# Minibinder mutations against an Anaerostipes HMA domain-containing protein

The target is an HMA domain-containing protein from Anaerostipes.

Target sequence, possibly a single domain: MTVLKAEDMMCDHCVDRIKNGLEDADIDAEVDLGDKTVKIEGGDEVVEKAKEILEDLGFLAEEI

Starting minibinder: SWRAKIREMRAAFDRIIERAFRRGEAGEPDRIIDAMNQEKLDYMKAIRRQFPDLSKRELREIQLELQREYIAAVLRFRELAAQ

The predicted pose of the binder on its target:
């Protein structure tokens, strides 16, 4: 499980957009607004795809 | 210059915030925050198009700077809305 930090995650609607985008790509994730984290299930290829999806949605995510 | 694009984006955030208060829309903060996030995404796309010679490292630093400006704008918006 890889933890990504997305400082751009600033509201509940942001969380919904992230969840929906990852679900549409069949990526298992846990999104937390308080921590501004996205926890991704899967290997490096899944994590890189998740980062691309987040960037397309307007969220810059860094692995921590 | 791409620095000028960042200054343009900051001004665009200020206009979005000002319009939100003028129109009585500050009570729906998620929509305004999303609009500013979309502006940031659009400016990043414009920078990639207008400055194709930027290295990956330079693009990353620009992304981080756009992110910082967006976060600052959201915090200013919330502070004003709390008044």
């Amino acid at each position: 499980m890889t933890v990504l930090k997305a400082e751009d995650m600033m509201c509940d609607h942001c969380v919904d957009r992230i969840k929906n985008g990852l679900e549409d790509a069949d990526i298992d994730a846990e999104v937390d607004l308080g921590d501004k984290t996205v926890k991704i299930e899967g290997g490096d290829e899944v994590v890189e795809k998740a980062k691309e999806i987040l960037e397309d949605l307007g969220f810059l995510a860094e692995e921590i | 210059s791409w620095r000028a694009k960042i200054r343009e984006m900051r001004a665009a955030f200020d206009r979005i915030i000002e319009r939100a208060f003028r129109r009585g829309e500050a009570g729906e903060p998620d929509r305004i925050i999303d609009a500013m996030n979309q502006e940031k995404l659009d400016y990043m796309k414009a920078i990639r198009r207008q400055f194709p010679d930027l290295s990956k490292r330079e693009l990353r630093e620009i992304q981080l700077e756009l992110q910082r400006e967006y976060i600052a704008a959201v915090l200013r918006f919330r502070e004003l809305a709390a008044q």

None of these binders has been made or assayed, so all structures and binding effects are computed predictions.

## Helix 2 and the target surface around H13 and G58

All told, the N37->H variant is predicted to bind the target more strongly than the starting design. On binder helix 2, N37 rests against target G58 and hydrogen-bonds to its backbone. Histidine does the same, while also reaching target F59 and hydrogen-bonding to target R17, which gains a salt bridge with binder D34. The ring plausibly adds packing surface without giving up polar bonding. This variant becomes the reference, the design on which further mutations are made and judged.

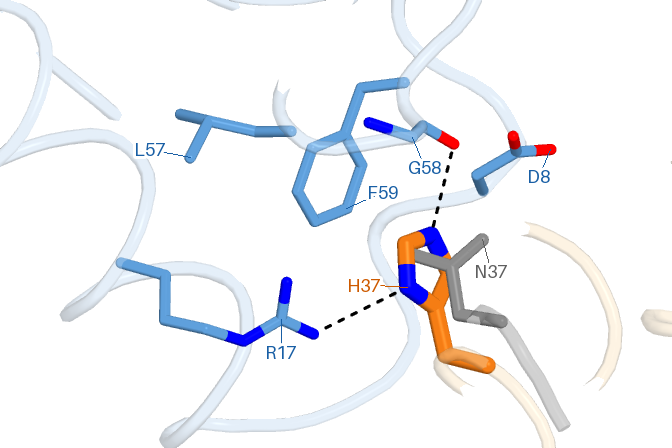
N37->H, with the old side chain in gray, the new one in orange, and target residues including R17, G58 and F59 in blue. Only one of the repeated predictions is pictured each time, with dashes for its possible hydrogen bonds; only those that persist from model to model count as bonds in the text.

Introduced into the binder, D30->N lowers the predicted affinity. D30, on helix 2, lies against target C11 and H13, close to the like charge of target D12. Asparagine keeps the packing and removes that repulsion, so the contacts do not explain the loss. D30 stays.

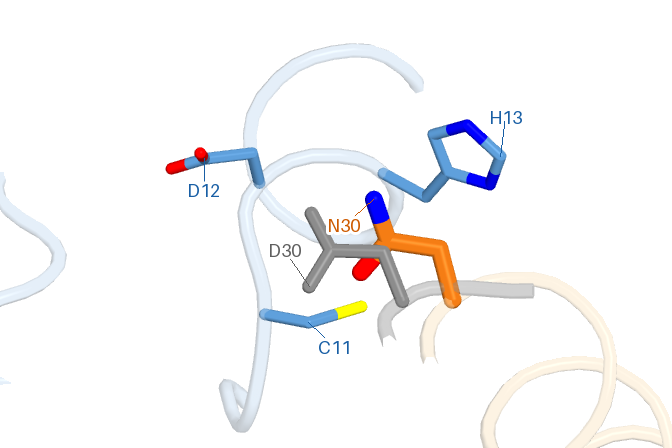
D30->N beside target C11, D12 and H13.

Against the target, the R31->H variant is modelled on par with the reference. Arginine at this helix 2 position only grazes target H13, whereas histidine settles against it. The closer contact brings no evident benefit and is not carried forward.

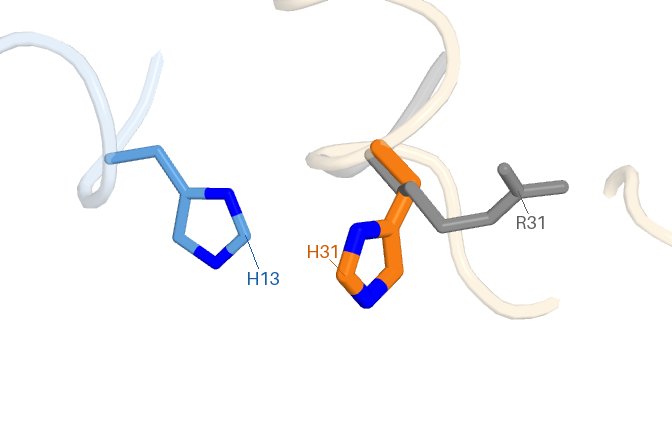
R31->H beside target H13.

## Helix 3 and the target's loops

Overall, the Q63->H variant is expected to bind no differently from the reference. Q63, on binder helix 3, hydrogen-bonds to target E55 and leans on target L60. Histidine keeps only the packing. Elsewhere, binder H37 meets target D8 and binder R60 leaves target L60. The hydrogen bond appears dispensable, though the reference retains Q63.

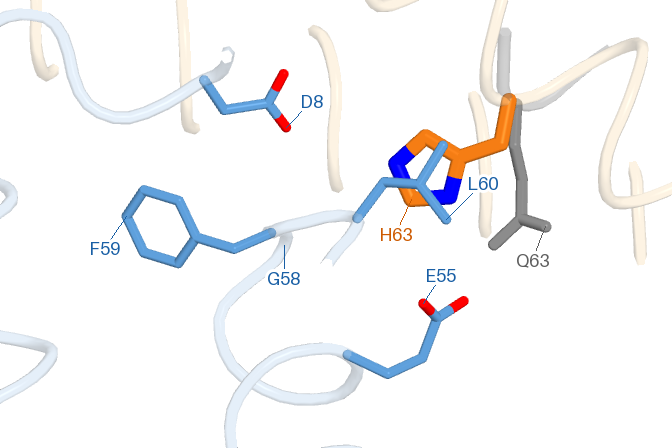
Q63->H with nearby target residues, including E55 and L60.

With V74->S in the binder, computed affinity is conserved. Valine and serine both touch target M10 from helix 3. In the variant, binder L75 also contacts that methionine and binder D30 bonds to the backbone of target D12, perhaps offsetting the smaller nonpolar surface. V74 stays.

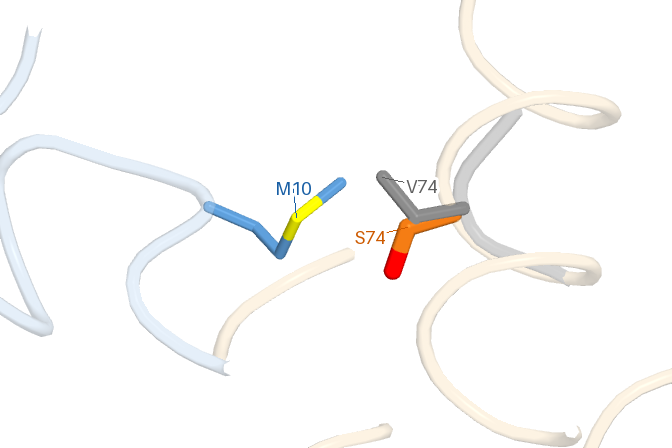
V74->S beside target M10.

The Q67->Y variant performs far worse than the reference in the predictions. Q67, on helix 3, sits against target D8 and hydrogen-bonds to it. Tyrosine spreads over target E7, D8 and L60 without that bond, and binder I71 loses contact with target E7. A bulky, rigid ring may fit poorly beside this acidic loop. The mutation is dropped.

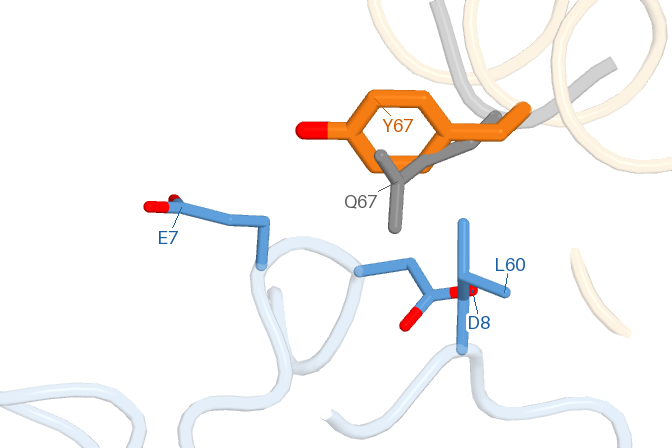
Q67->Y among target E7, D8 and L60.

On balance, the Q67->R variant is predicted to bind much as the reference does. Arginine also gives up the hydrogen bond to target D8, lying along target E7 and D8 instead. Losing that bond is therefore unlikely to explain the tyrosine result alone, and a flexible, positive side chain may simply suit these carboxylates better than a ring. Q67 remains.

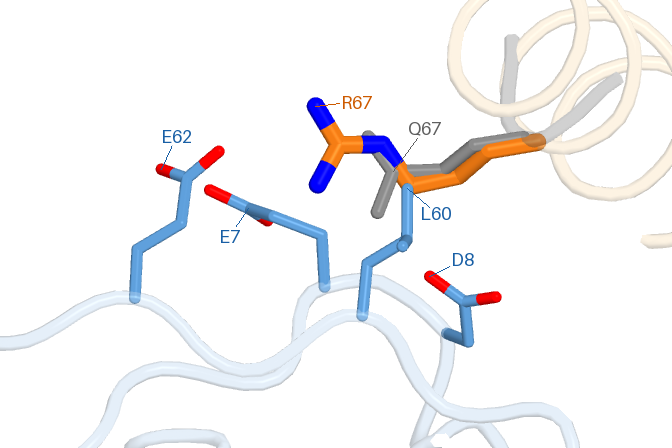
Q67->R among target E7, D8, L60 and E62.

## Around target G58 and D8

Placed in the binder, H37->F severely compromises predicted affinity. H37 covers target G58 and F59 and hydrogen-bonds to target R17 and the G58 backbone. Phenylalanine has no ring nitrogens to make such bonds, which suggests that this site needs polarity, as both asparagine and histidine provide. The variant cannot be placed reliably on the target, however, so its contacts are unknown. H37 is kept.

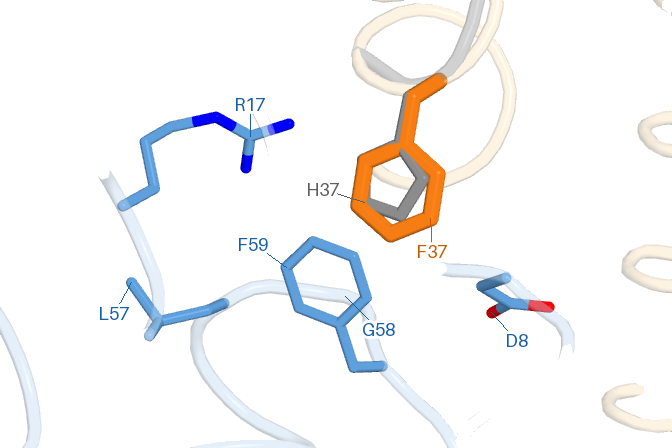
H37->F laid onto the reference pose, near target R17, G58 and F59.

Against the target, the L41->S variant is computed to fare worse than the reference. L41, a turn along helix 2 from H37, nestles against target L57 and G58, which serine scarcely reaches. The likely cost is lost hydrophobic packing, and leucine stays.

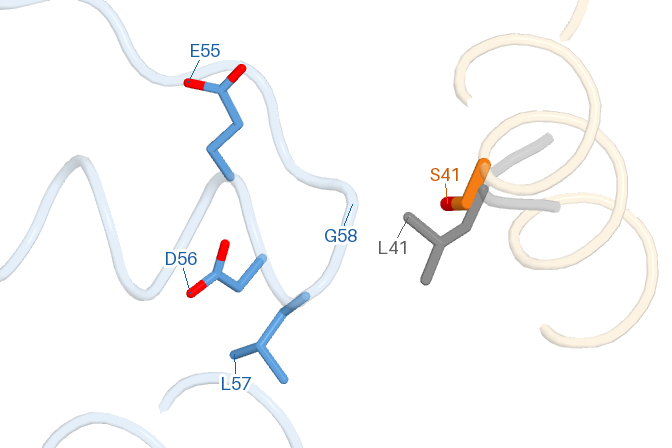
L41->S facing target E55, D56, L57 and G58.

All told, the Q67->N variant binds no differently in the predictions. The shorter amide loses the hydrogen bond to target D8 but touches both D8 and target L60, while binder I71 picks up contact with D8. This again suggests that the bond is optional. The reference is unchanged.

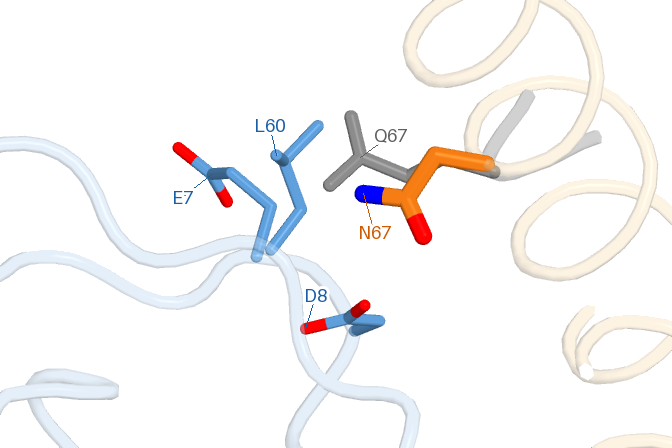
Q67->N among target E7, D8 and L60.

Introduced into helix 2, K40->S sharply reduces the expected affinity. Lysine links separate target loops through a salt bridge with D8 and a hydrogen bond to the G58 backbone. Serine makes no lasting contact, and the salt bridge from binder R48 to target E55 also disappears. New packing by binder Q67 and I71 evidently does not compensate. K40 looks like an anchor and is retained.

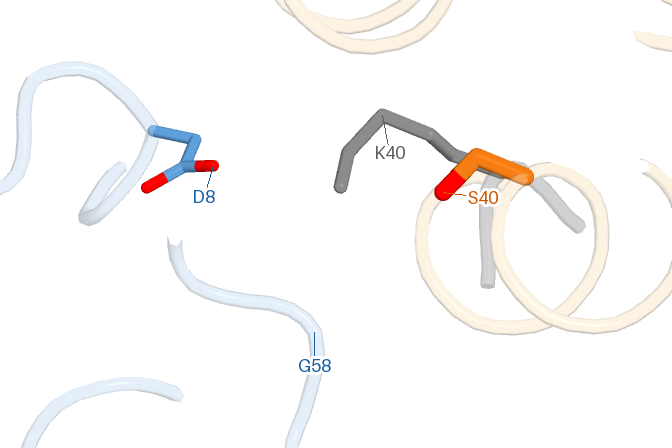
K40->S with target D8 and G58.

## The rim and positions outside the interface

The R31->L variant is predicted to perform on par with the reference. Like histidine before it, leucine turns arginine's glancing contact with target H13 into closer packing. Neither a ring nor an aliphatic chain seems to earn anything here, and R31 stays.

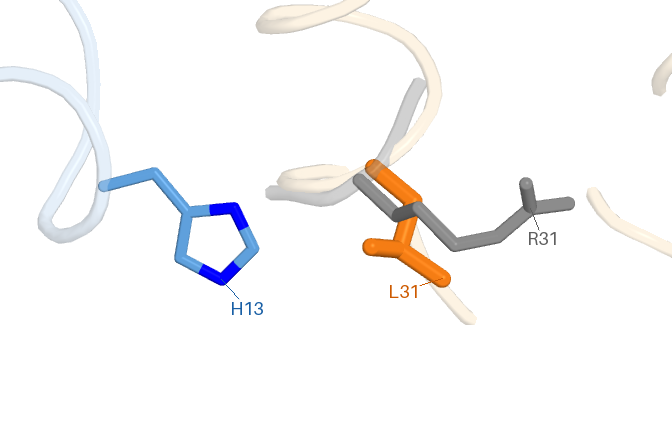
R31->L beside target H13.

Taken as a whole, the D42->S variant is modelled to bind more strongly than the reference. Neither residue at this helix 2 position holds a steady contact with the target. Elsewhere, binder D30 gains a hydrogen bond to the backbone of target D12, and binder Q38 settles against target R17 as H37 loses its bond to that arginine. Removing a negative charge may help against a largely acidic site, but no direct contact explains the gain. The new reference carries N37->H + D42->S.

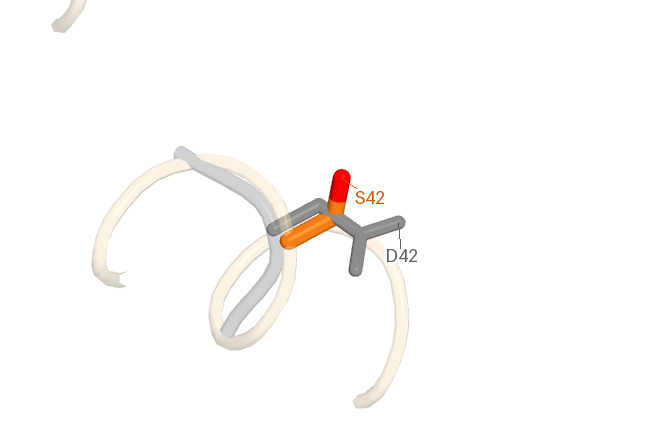
D42->S, with no target residue close enough to be drawn.

Added to this reference, A4->R leaves computed affinity unchanged. Position 4 is on binder helix 1, where neither alanine nor arginine engages the target. Extra positive charge is apparently not useful just anywhere on the binder, and the mutation is not kept.

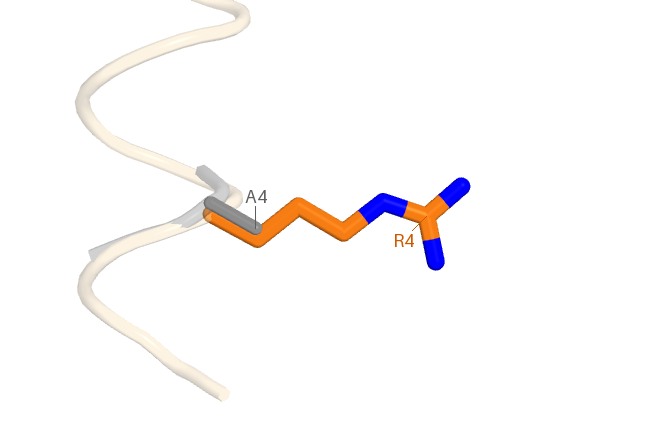
A4->R, with no target residue within drawing range.

## The target's M10 loop and acidic patches

Against the target, the I33->M variant is predicted to do worse than the reference. From helix 2, isoleucine contacts target M10 and C11, whereas methionine holds only C11. The branched side chain probably fits this loop better than a longer, more flexible one. I33 stays.

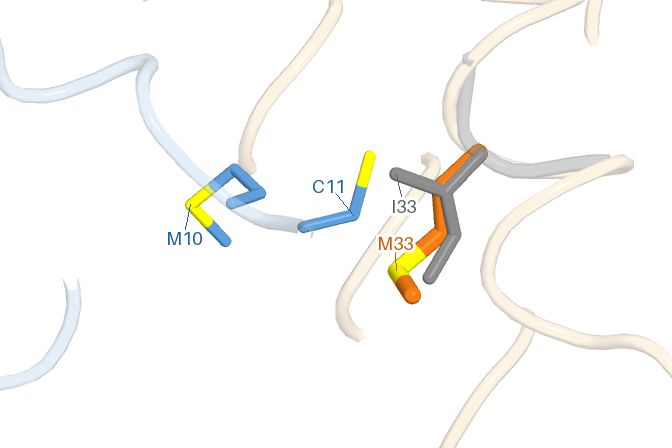
I33->M beside target M10 and C11.

Overall, the Q63->L variant is expected to bind about as well as the reference. Leucine, like histidine, keeps the packing against target L60 and forfeits the bond to target E55. Among other shifts, binder H37 moves its backbone hydrogen bond from target G58 to L57, and binder M44 meets G58. Covering target L60 may be all this position needs to do. Q63 remains.

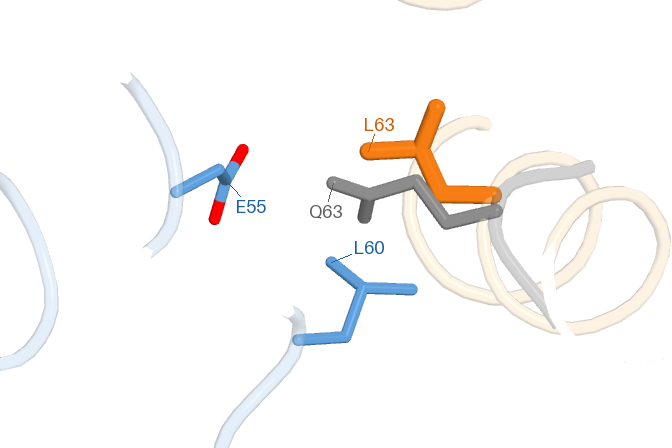
Q63->L with target E55 and L60.

Introduced into the binder, K40->R greatly weakens predicted affinity. Arginine preserves the salt bridge with target D8 and the bond to the target G58 backbone, and even adds packing against D8. Its neighbors shift, though: binder I33 leaves target M10, binder Q38 leaves target R17, and H37 bonds to the backbone of target L57 in place of G58. The larger charged group may unsettle helix 2, but the Q38 and H37 shifts also accompany the neutral Q63->L, so the contacts explain the drop only in part. Lysine is kept.

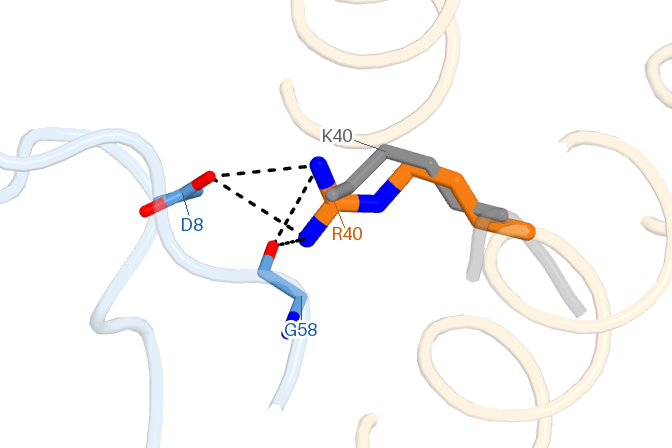
K40->R with target D8 and G58.

The Q67->R variant, now built on the reference containing S42, again performs on par in the predictions. Arginine trades glutamine's hydrogen bond to target D8 for contact with target E7 and a salt bridge with target E62, while still lying against D8. The new charge pair brings no net gain, perhaps because exposed charges are already well satisfied by water. Q67 stays.

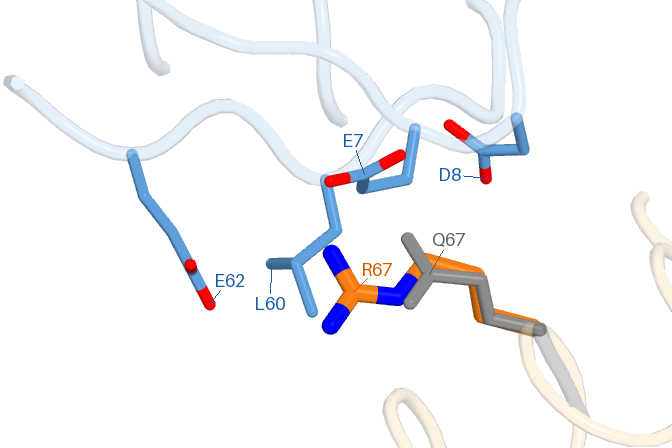
Q67->R with target E7, D8, L60 and E62.

All told, the D30->S variant is computed to bind more weakly than the reference. Serine keeps the contact with target C11, adds target H13 and removes the like charge near target D12, but loses the bond to the D12 backbone. That bond cannot be the whole explanation, since D30->N also falls short of a reference that lacks it. Aspartate seems preferred for a reason the contacts do not reveal, and it is retained.

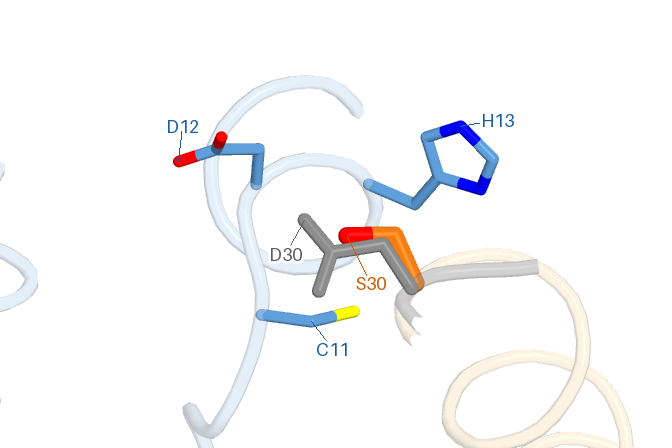
D30->S beside target C11, D12 and H13.

## The whole interface

The best design is N37->H + D42->S. It is predicted to bind far better than the starting design, through a confidently modelled interface.

Final sequence: SWRAKIREMRAAFDRIIERAFRRGEAGEPDRIIDAMHQEKLSYMKAIRRQFPDLSKRELREIQLELQREYIAAVLRFRELAAQ

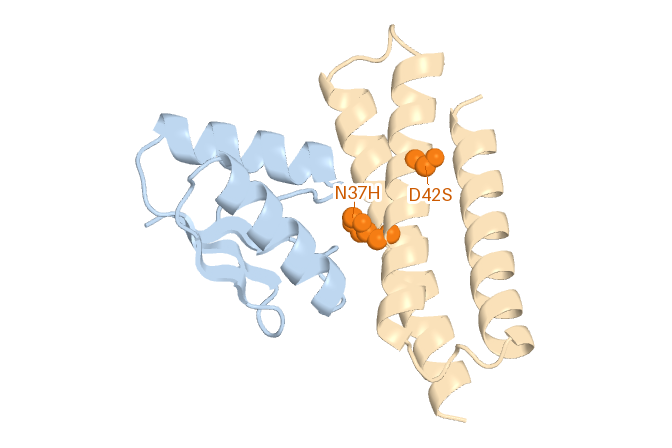
The final complex, with the target in pale blue, the binder in pale orange and the side chains from N37->H + D42->S as orange spheres.

The predictions favor a binder anchored by helix 2. Position 40 calls for lysine, linking target D8 to the G58 backbone, and position 37 for histidine, which can both cover target G58 and F59 and hydrogen-bond there. Branched hydrophobic residues flank them, with I33 against target M10 and C11, and L41 against target L57 and G58. Aspartate is favored at position 30 despite the nearby like charge, while serine is favored over aspartate at position 42.

Helix 3 appears more forgiving where it is varied. Position 63 accepts glutamine, histidine or leucine against target L60, position 67 accepts an amide or arginine beside target D8, and position 74 tolerates serine. Binder R60 and L64 also cover target L60, and Y70, I71 and R78 surround target M10, though no variant probes their importance.

The predictions argue most strongly against serine or arginine at 40, phenylalanine at 37 and tyrosine at 67. They also disfavor serine at 41, methionine at 33, and asparagine or serine at 30.